# Mutating a minibinder against a NinB family protein

The target was a NinB family protein from Burkholderiales, and the sequence used may be just one domain of it.

Target sequence: MKKTFVLAHQTARYSAVKAVQSAPDGYMVQVSEPTRTLEQNAAQWPYLQGFADQKQLCINGSMQHVTPDDWKDVLTACWNGETRMAAFDGKVIMLPQCTRSMLKSVFSDWMEYLVAMAAQSGVEPVYKSERMAA

The starting design was a helical minibinder of 92 residues.

Starting sequence: MDPHERLLAFLSPEQREQVERILAFMDQQFLQIVEEAEDDPESDELQRKYWYLMEAYAAYNELYEEPSSERFQRFVDAYNDFVEFLRRAANQ

In silico complex, binder last:
């Protein structure tokens, strides 16, 4: 039988110790690091949520709150200075930013821009836990 | 007192069972997210799921370190936010 303990919380850590202490002779124990890429890439979302909660966009003459996804589209366009625009039947439509735009710069440069724009705009990142609120 | 024992003493029997169910679900979701991220590490949806989940874990660890009704409620609220995000993502 294989038991997996996610060491993201102290109850799992306690249980993992108990499991090792009670395991029969000849059992194996593995401790491995989860992917760091997911954790690093997820860091943008507290800031994007901050913009969504704390700032409005003027859309068709009306100030309104938009989603974190909408803010990502807007801010990545501002960061890159390139916007995909389509024209059809006399109308102009802004297309979503593609991942290729993100590939012009390393993700760390995007995060630096996002953090700077949050500071400049008076936007605080949104966190649910006390450890991040400090 | 051992922090594990201190938390158990703080929680009612019903709260202990609730916490057990919540942590089991969160751990299952963590493992699923990590597995899916191997195939699509740039997925915005997976990144957001991961973020909500980590916030719920952090709130639990604060409850574990120093139990209180406020911290219990913060943990439950963070967990509910995570579940709500999962529900919205499933509905597209």
């Amino acid at each position: 039988m294989k038991k997996t303990f996610v060491l993201a919380h102290q109850t799992a850590r306690y249980s993992a110790v108990k499991a090792v202490q009670s395991a029969p002779d000849g059992y194996m124990v593995q401790v491995s690091e989860p992917t760091r890429t997911l954790e690093q890439n997820a860091a943008q979302w507290p800031y994007l949520q901050g913009f969504a909660d704390q700032k409005q966009l003027c859309i068709n003459g009306s100030m309104q709150h938009v989603t974190p996804d909408d803010w990502k589209d807007v801010l990545t366009a501002c960061w890159n200075g390139e916007t995909r625009m389509a024209a059809f039947d006399g109308k102009v439509i802004m297309l979503p930013q593609c991942t290729r735009s993100m590939l012009k710069s390393v993700f760390s440069d995007w995060m630096e821009y996002l953090v700077a724009m949050a500071a400049q705009s008076g936007v605080e990142p949104v966190y649910k836990s006390e450890r991040m609120a400090a | 007192m051992d922090p594990h024992e201190r938390l158990l003493a703080f929680l009612s029997p019903e709260q202990r069972e609730q916490v057990e169910r919540i942590l089991a679900f969160m751990d299952q979701q963590f493992l699923q997210i990590v597995e899916e991220a191997e195939d699509d590490p740039e997925s915005d949806e997976l990144q957001r799921k991961y973020w909500y989940l980590m916030e719920a874990y952090a709130a639990y660890n604060e409850l574990y370190e120093e139990p209180s009704s406020e911290r219990f409620q913060r943990f439950v609220d963070a967990y509910n936010d995570f579940v709500e995000f999962l529900r919205r993502a499933a509905n597209q």

The site on the target took in an N-terminal stretch around V6 and H9, a helix bearing L38 and W45, a patch around D69 and K72, and a C-terminal segment from V126 to R131. All structures and outcomes here came from computation, not from experiment. Each design was made from the best design so far and compared with it.

## Design 1: E62D

E62D left predicted binding essentially unchanged and was not kept. In the binder's third helix, E62 had hydrogen-bonded to the backbone of target E130 and R131, despite sharing E130's negative charge. The shorter aspartate preserved those bonds and added a salt bridge to R131, but lost packing against S129 and E130, so the changes may have cancelled.

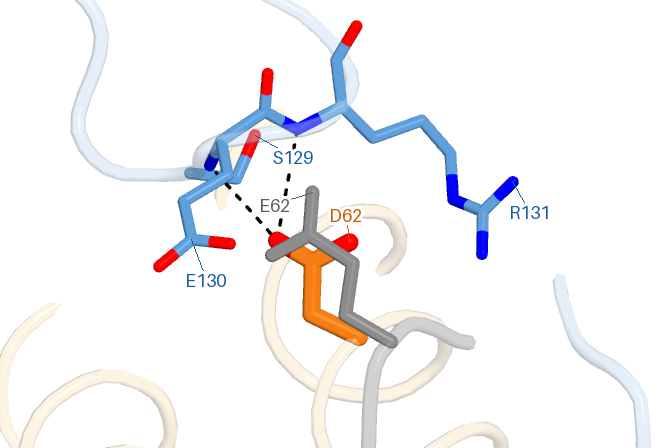
E62D beside target S129, E130 and R131, with the old side chain gray, the new one orange and target residues blue. These views use one predicted model apiece and draw its polar contacts as dashes; the text counts only contacts that most of the models share.

## Design 2: E42I

With E42I, the binder ranked lower, and the mutation was dropped. This loop glutamate had no consistent partner, and isoleucine only grazed target N41. Farther away, binder R74 and D81 lost packing against target E130 and K128, though the local contacts did not explain why.

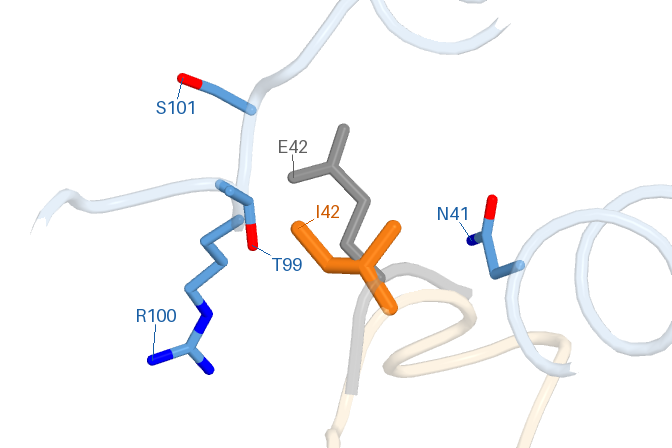
E42I with target N41, T99, R100 and S101.

## Design 3: Y50R

Y50R was predicted to be very harmful and was discarded. The tyrosine, in the third helix, had rested against target L38 and E39. With arginine, the complex could not be modelled reliably. A flexible, charged chain was probably a poor substitute for an aromatic ring against leucine, even with a glutamate nearby.

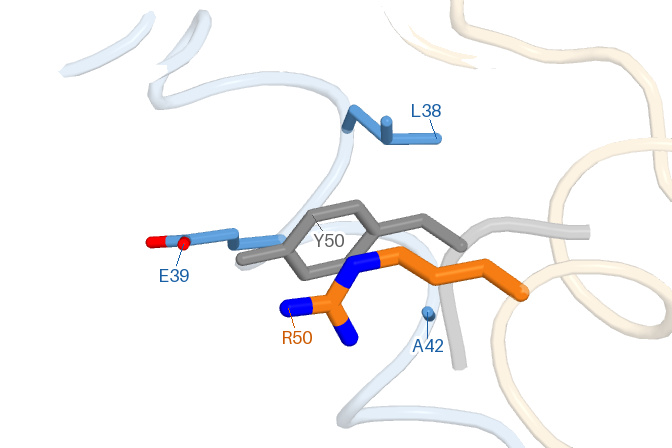
Y50R with target L38, E39 and A42.

## Design 4: R71L

R71L ranked level with the starting design, which stayed in place. Leucine removed the fourth helix's salt bridges to target E130, both from position 71 and from neighboring R74. Meanwhile, binder W51 and M54 gained contact with target M132. Either the bridges were worth little or the new packing compensated.

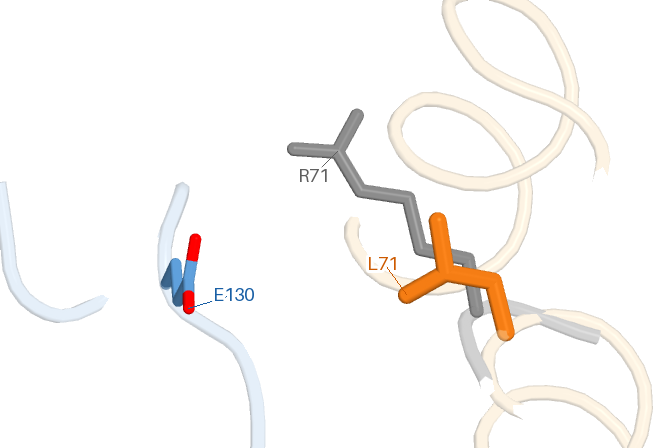
R71L with target E130.

## Design 5: Q47S

The Q47S design was predicted to bind more tightly and became the best design so far. Glutamine, in the third helix, had touched target L38, N41 and A42 and hydrogen-bonded to Q44 and W45. Serine gave up L38 and Q44 but retained the bond to W45. Binder D44 also no longer sat close to the like-charged target D69. A smaller polar residue may have let the helices settle together more comfortably.

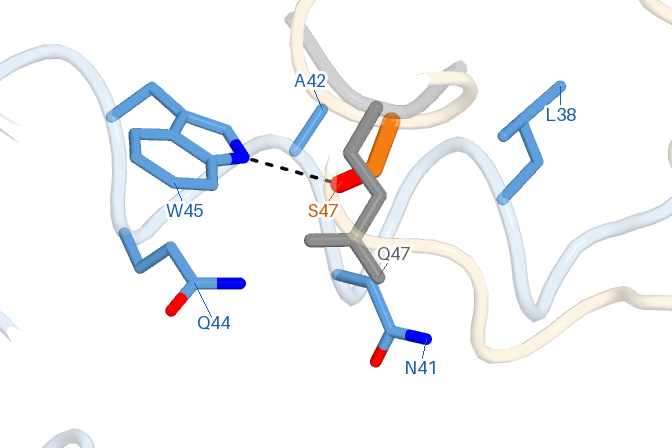
Q47S with target L38, N41, A42, Q44 and W45.

## Design 6: F30Y, V34Y and A58N

Together, F30Y, V34Y and A58N came out ahead in the prediction, and all were carried forward. In the second helix, Y30 lay against target V6 as phenylalanine had. Y34 kept valine's contact with target P34, reached L38 and hydrogen-bonded to the T35 backbone. Position 58, in the third helix, remained marginal. The longer reach and hydroxyl of Y34 offered a plausible explanation, but no mutation was tested alone.

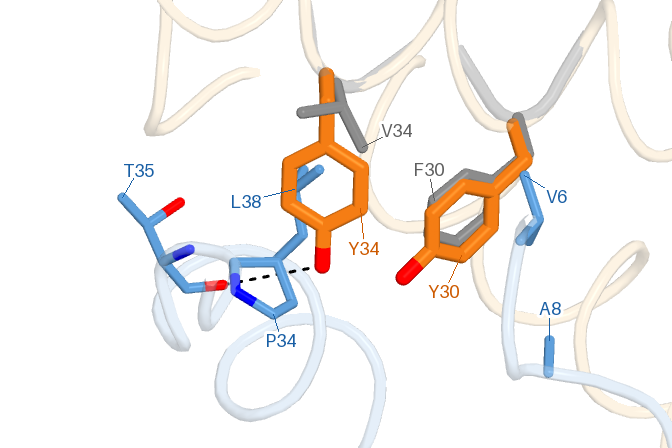
V34Y and F30Y with target V6, A8, P34, T35 and L38.

## Design 7: R48W

R48W made no appreciable difference to the ranking and was set aside. Like arginine, tryptophan at this third-helix position leaned on target W45 and P68. It exchanged the salt bridge to target D69 for a hydrogen bond, suggesting that a positive charge was not essential here.

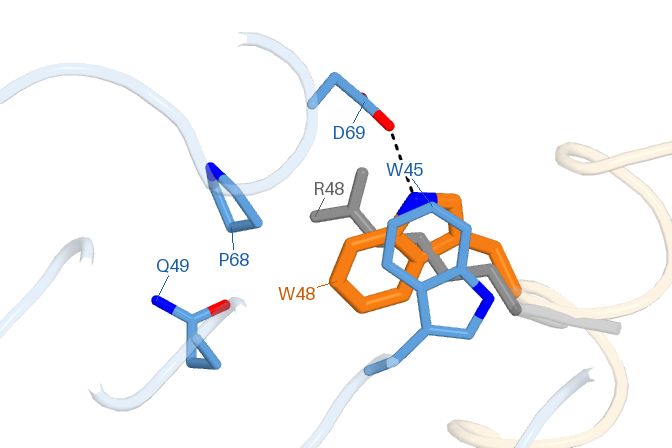
R48W with target W45, Q49, P68 and D69.

## Design 8: R48H

R48H was predicted to bind better and joined the best design so far. Histidine held on to target W45 and P68, while the D69 salt bridge disappeared without replacement. Its compact ring may have suited this surface better than arginine or the bulkier tryptophan, but the contacts alone did not account for the gain.

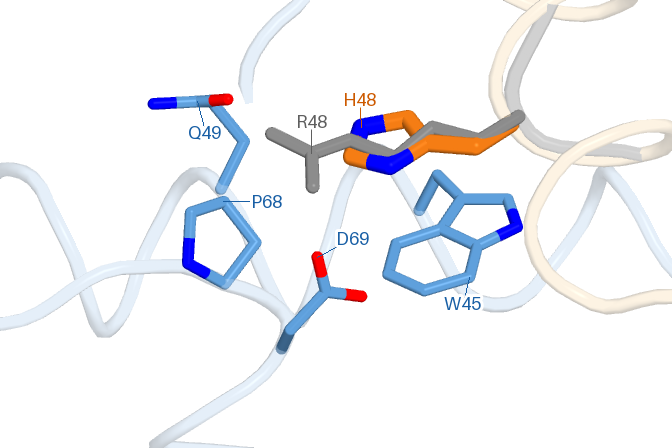
R48H with target W45, Q49, P68 and D69.

## Design 9: D40K, W51Y and E55L

The combination of D40K, W51Y and E55L was predicted to bind more weakly and was not adopted. Reversing the charge at loop position 40 broke a salt bridge to target R100. In the third helix, Y51 retained target W45, P46 and Q49, trading contact with K128 for a hydrogen bond to the V126 backbone. L55 still touched target Y127 and K128 but could not reproduce glutamate's bonds to the K128 and S129 backbone. Any of these changes could have contributed.

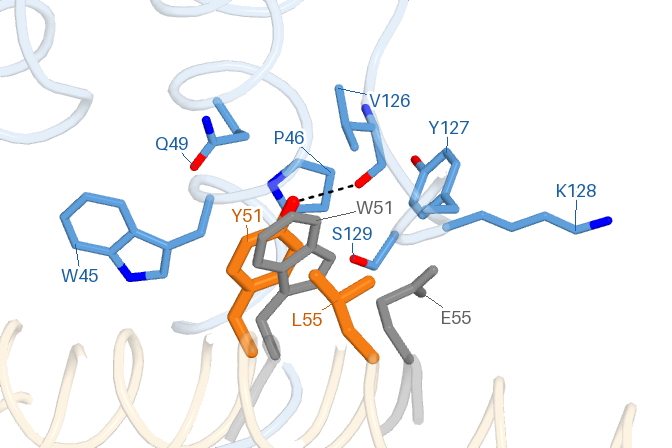
W51Y and E55L with target W45, P46, Q49, V126, Y127, K128 and S129.

## Design 10: Y50N, Y57I and R74K

A design carrying Y50N, Y57I and R74K ranked far lower and was abandoned. N50 scarcely reached target L38 and E39, whereas I57, also in the third helix, maintained contact with A8 and H9. K74 lost arginine's salt bridge to target E130, and binder Y34 let go of T35 and L38. The earlier Y50R result made the loss of Y50 a likely factor, though this design could not isolate it.

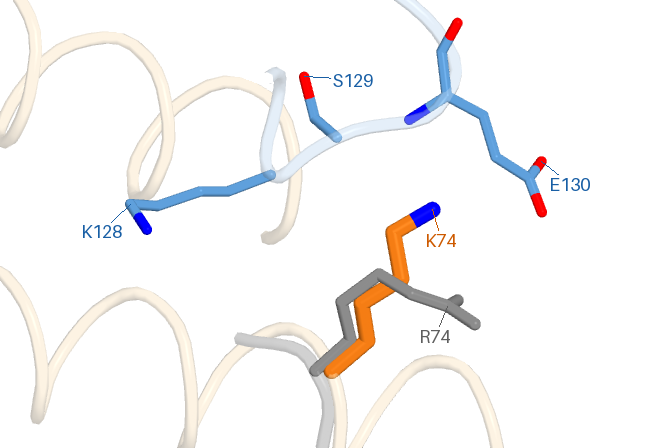
R74K with target K128, S129 and E130.

## Design 11: E62R

E62R was harmless in the prediction but brought no gain, so glutamate stayed. Arginine turned the like-charge pairing with target E130 into a salt bridge. However, the backbone hydrogen bonds from position 62 vanished, as did the bridges from binder R71 and R74 to E130. The new arginine seemed merely to displace existing partners.

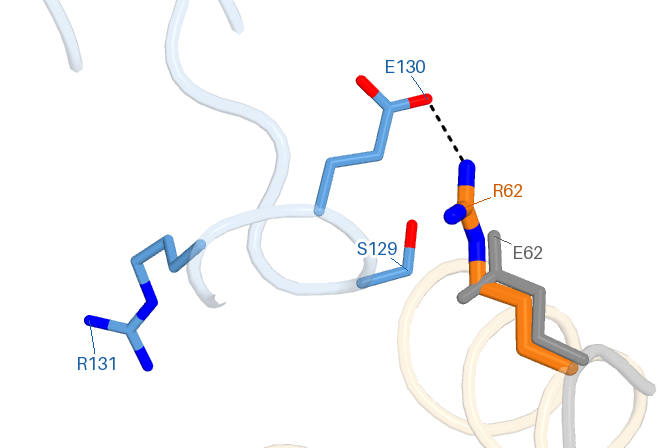
E62R with target S129, E130 and R131.

## Design 12: E62D

On the updated binder, E62D again ranked about even and was left out. This time aspartate bonded to the backbone of target E130 alone and remained near its negative charge. Position 62 evidently tolerated changes in both length and charge.

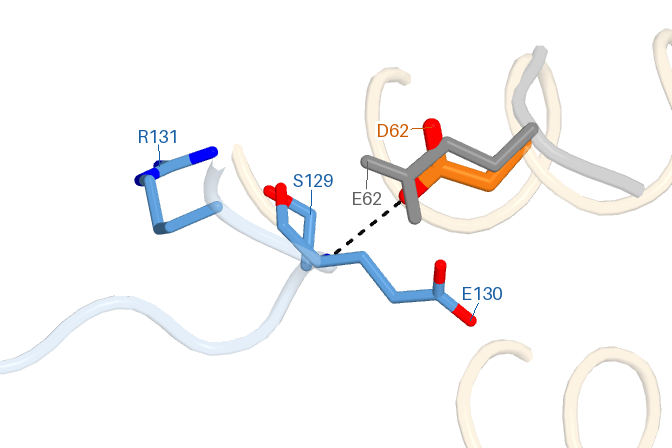
E62D with target S129, E130 and R131.

## Design 13: E55T

E55T came out behind in the prediction and was not retained. Threonine touched target K128 but lost Y127 and the hydrogen bonds to the K128 and S129 backbone. Although polar, it was probably too short to reach the backbone groups that glutamate had engaged.

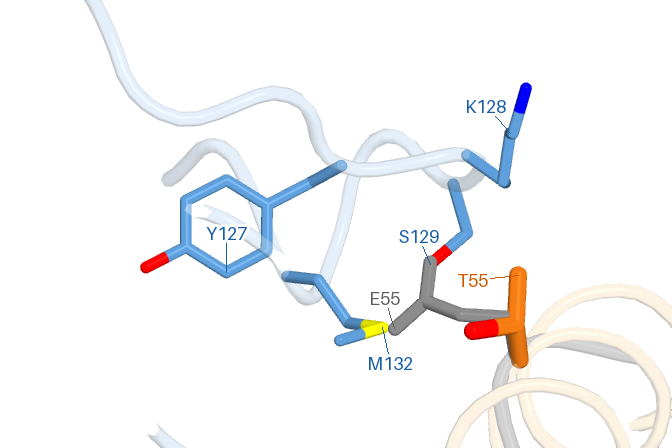
E55T with target Y127, K128, S129 and M132.

## Design 14: S47V

Predicted binding was much weaker with S47V, so serine remained. Valine contacted target N41 and A42 but could not hydrogen-bond to W45, and binder E42 lost its bond to target N41. A branched, nonpolar side chain may have crowded this spot while leaving a polar partner unsatisfied.

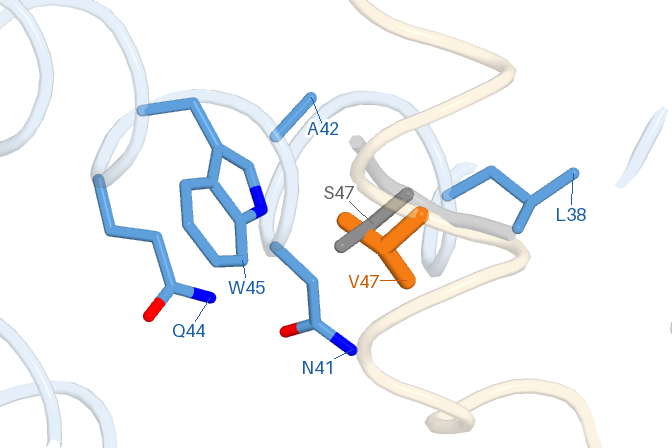
S47V with target L38, N41, A42, Q44 and W45.

## Design 15: E55M

The E55M design was predicted to bind worse and was passed over. Methionine touched only target Y127, and binder E62 also lost contacts with S129 and E130. Methionine had length but lacked a carboxylate, so together with threonine it suggested that position 55 needed both reach and a good hydrogen-bond acceptor.

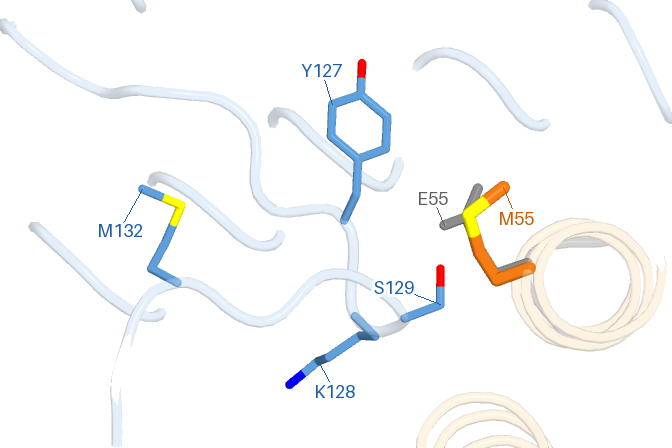
E55M with target Y127, K128, S129 and M132.

## Design 16: S47A

S47A ranked lower and was not taken forward. Alanine stayed against target N41 but lost the hydrogen bond to W45, while binder D44 lost packing against W45 and K72. Since alanine is essentially serine without its hydroxyl, small size alone appeared insufficient.

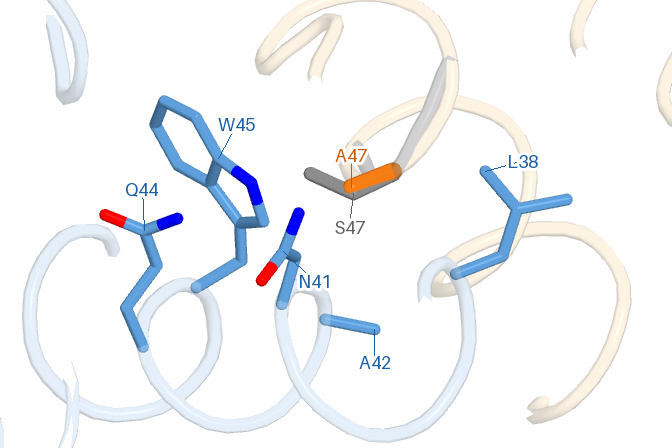
S47A with target L38, N41, A42, Q44 and W45.

## The overall best design

Design 8 was the overall best, carrying F30Y, V34Y, Q47S, R48H and A58N. It was predicted to bind far better than the starting design, with a confidently modelled interface.

Final sequence: MDPHERLLAFLSPEQREQVERILAFMDQQYLQIYEEAEDDPESDELSHKYWYLMEAYNAYNELYEEPSSERFQRFVDAYNDFVEFLRRAANQ

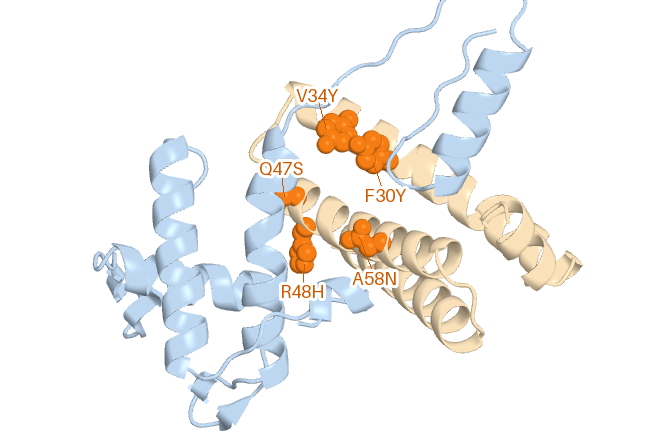
The whole final complex, with the target pale blue, the binder pale orange and side chains that differ from the start as orange spheres.

## What this target wants from a binder

The predictions placed the heart of the interface on the binder's third helix. They favored a small hydrogen-bonding residue at 47, with serine engaging target W45, and histidine at 48 against W45 and P68. They also favored keeping the aromatic Y50 against target L38 and E39, and the long carboxylate of E55 for the K128 and S129 backbone. Tyrosine at 34 bridged target P34, T35 and L38, though its support came only from a combined design.

Binder W51 lay against target W45 and P46, and Y57, Y60 and N61 covered target A8 to T11, but their individual importance was not established. Positions 62 and 71, facing target E130, tolerated the substitutions tried.

The predictions argued against nonpolar residues at 47, arginine at 50, threonine or methionine at 55, and isoleucine at 42. Overall, they favored side chains of fitting size with well-placed hydrogen bonds over the simple addition of salt bridges.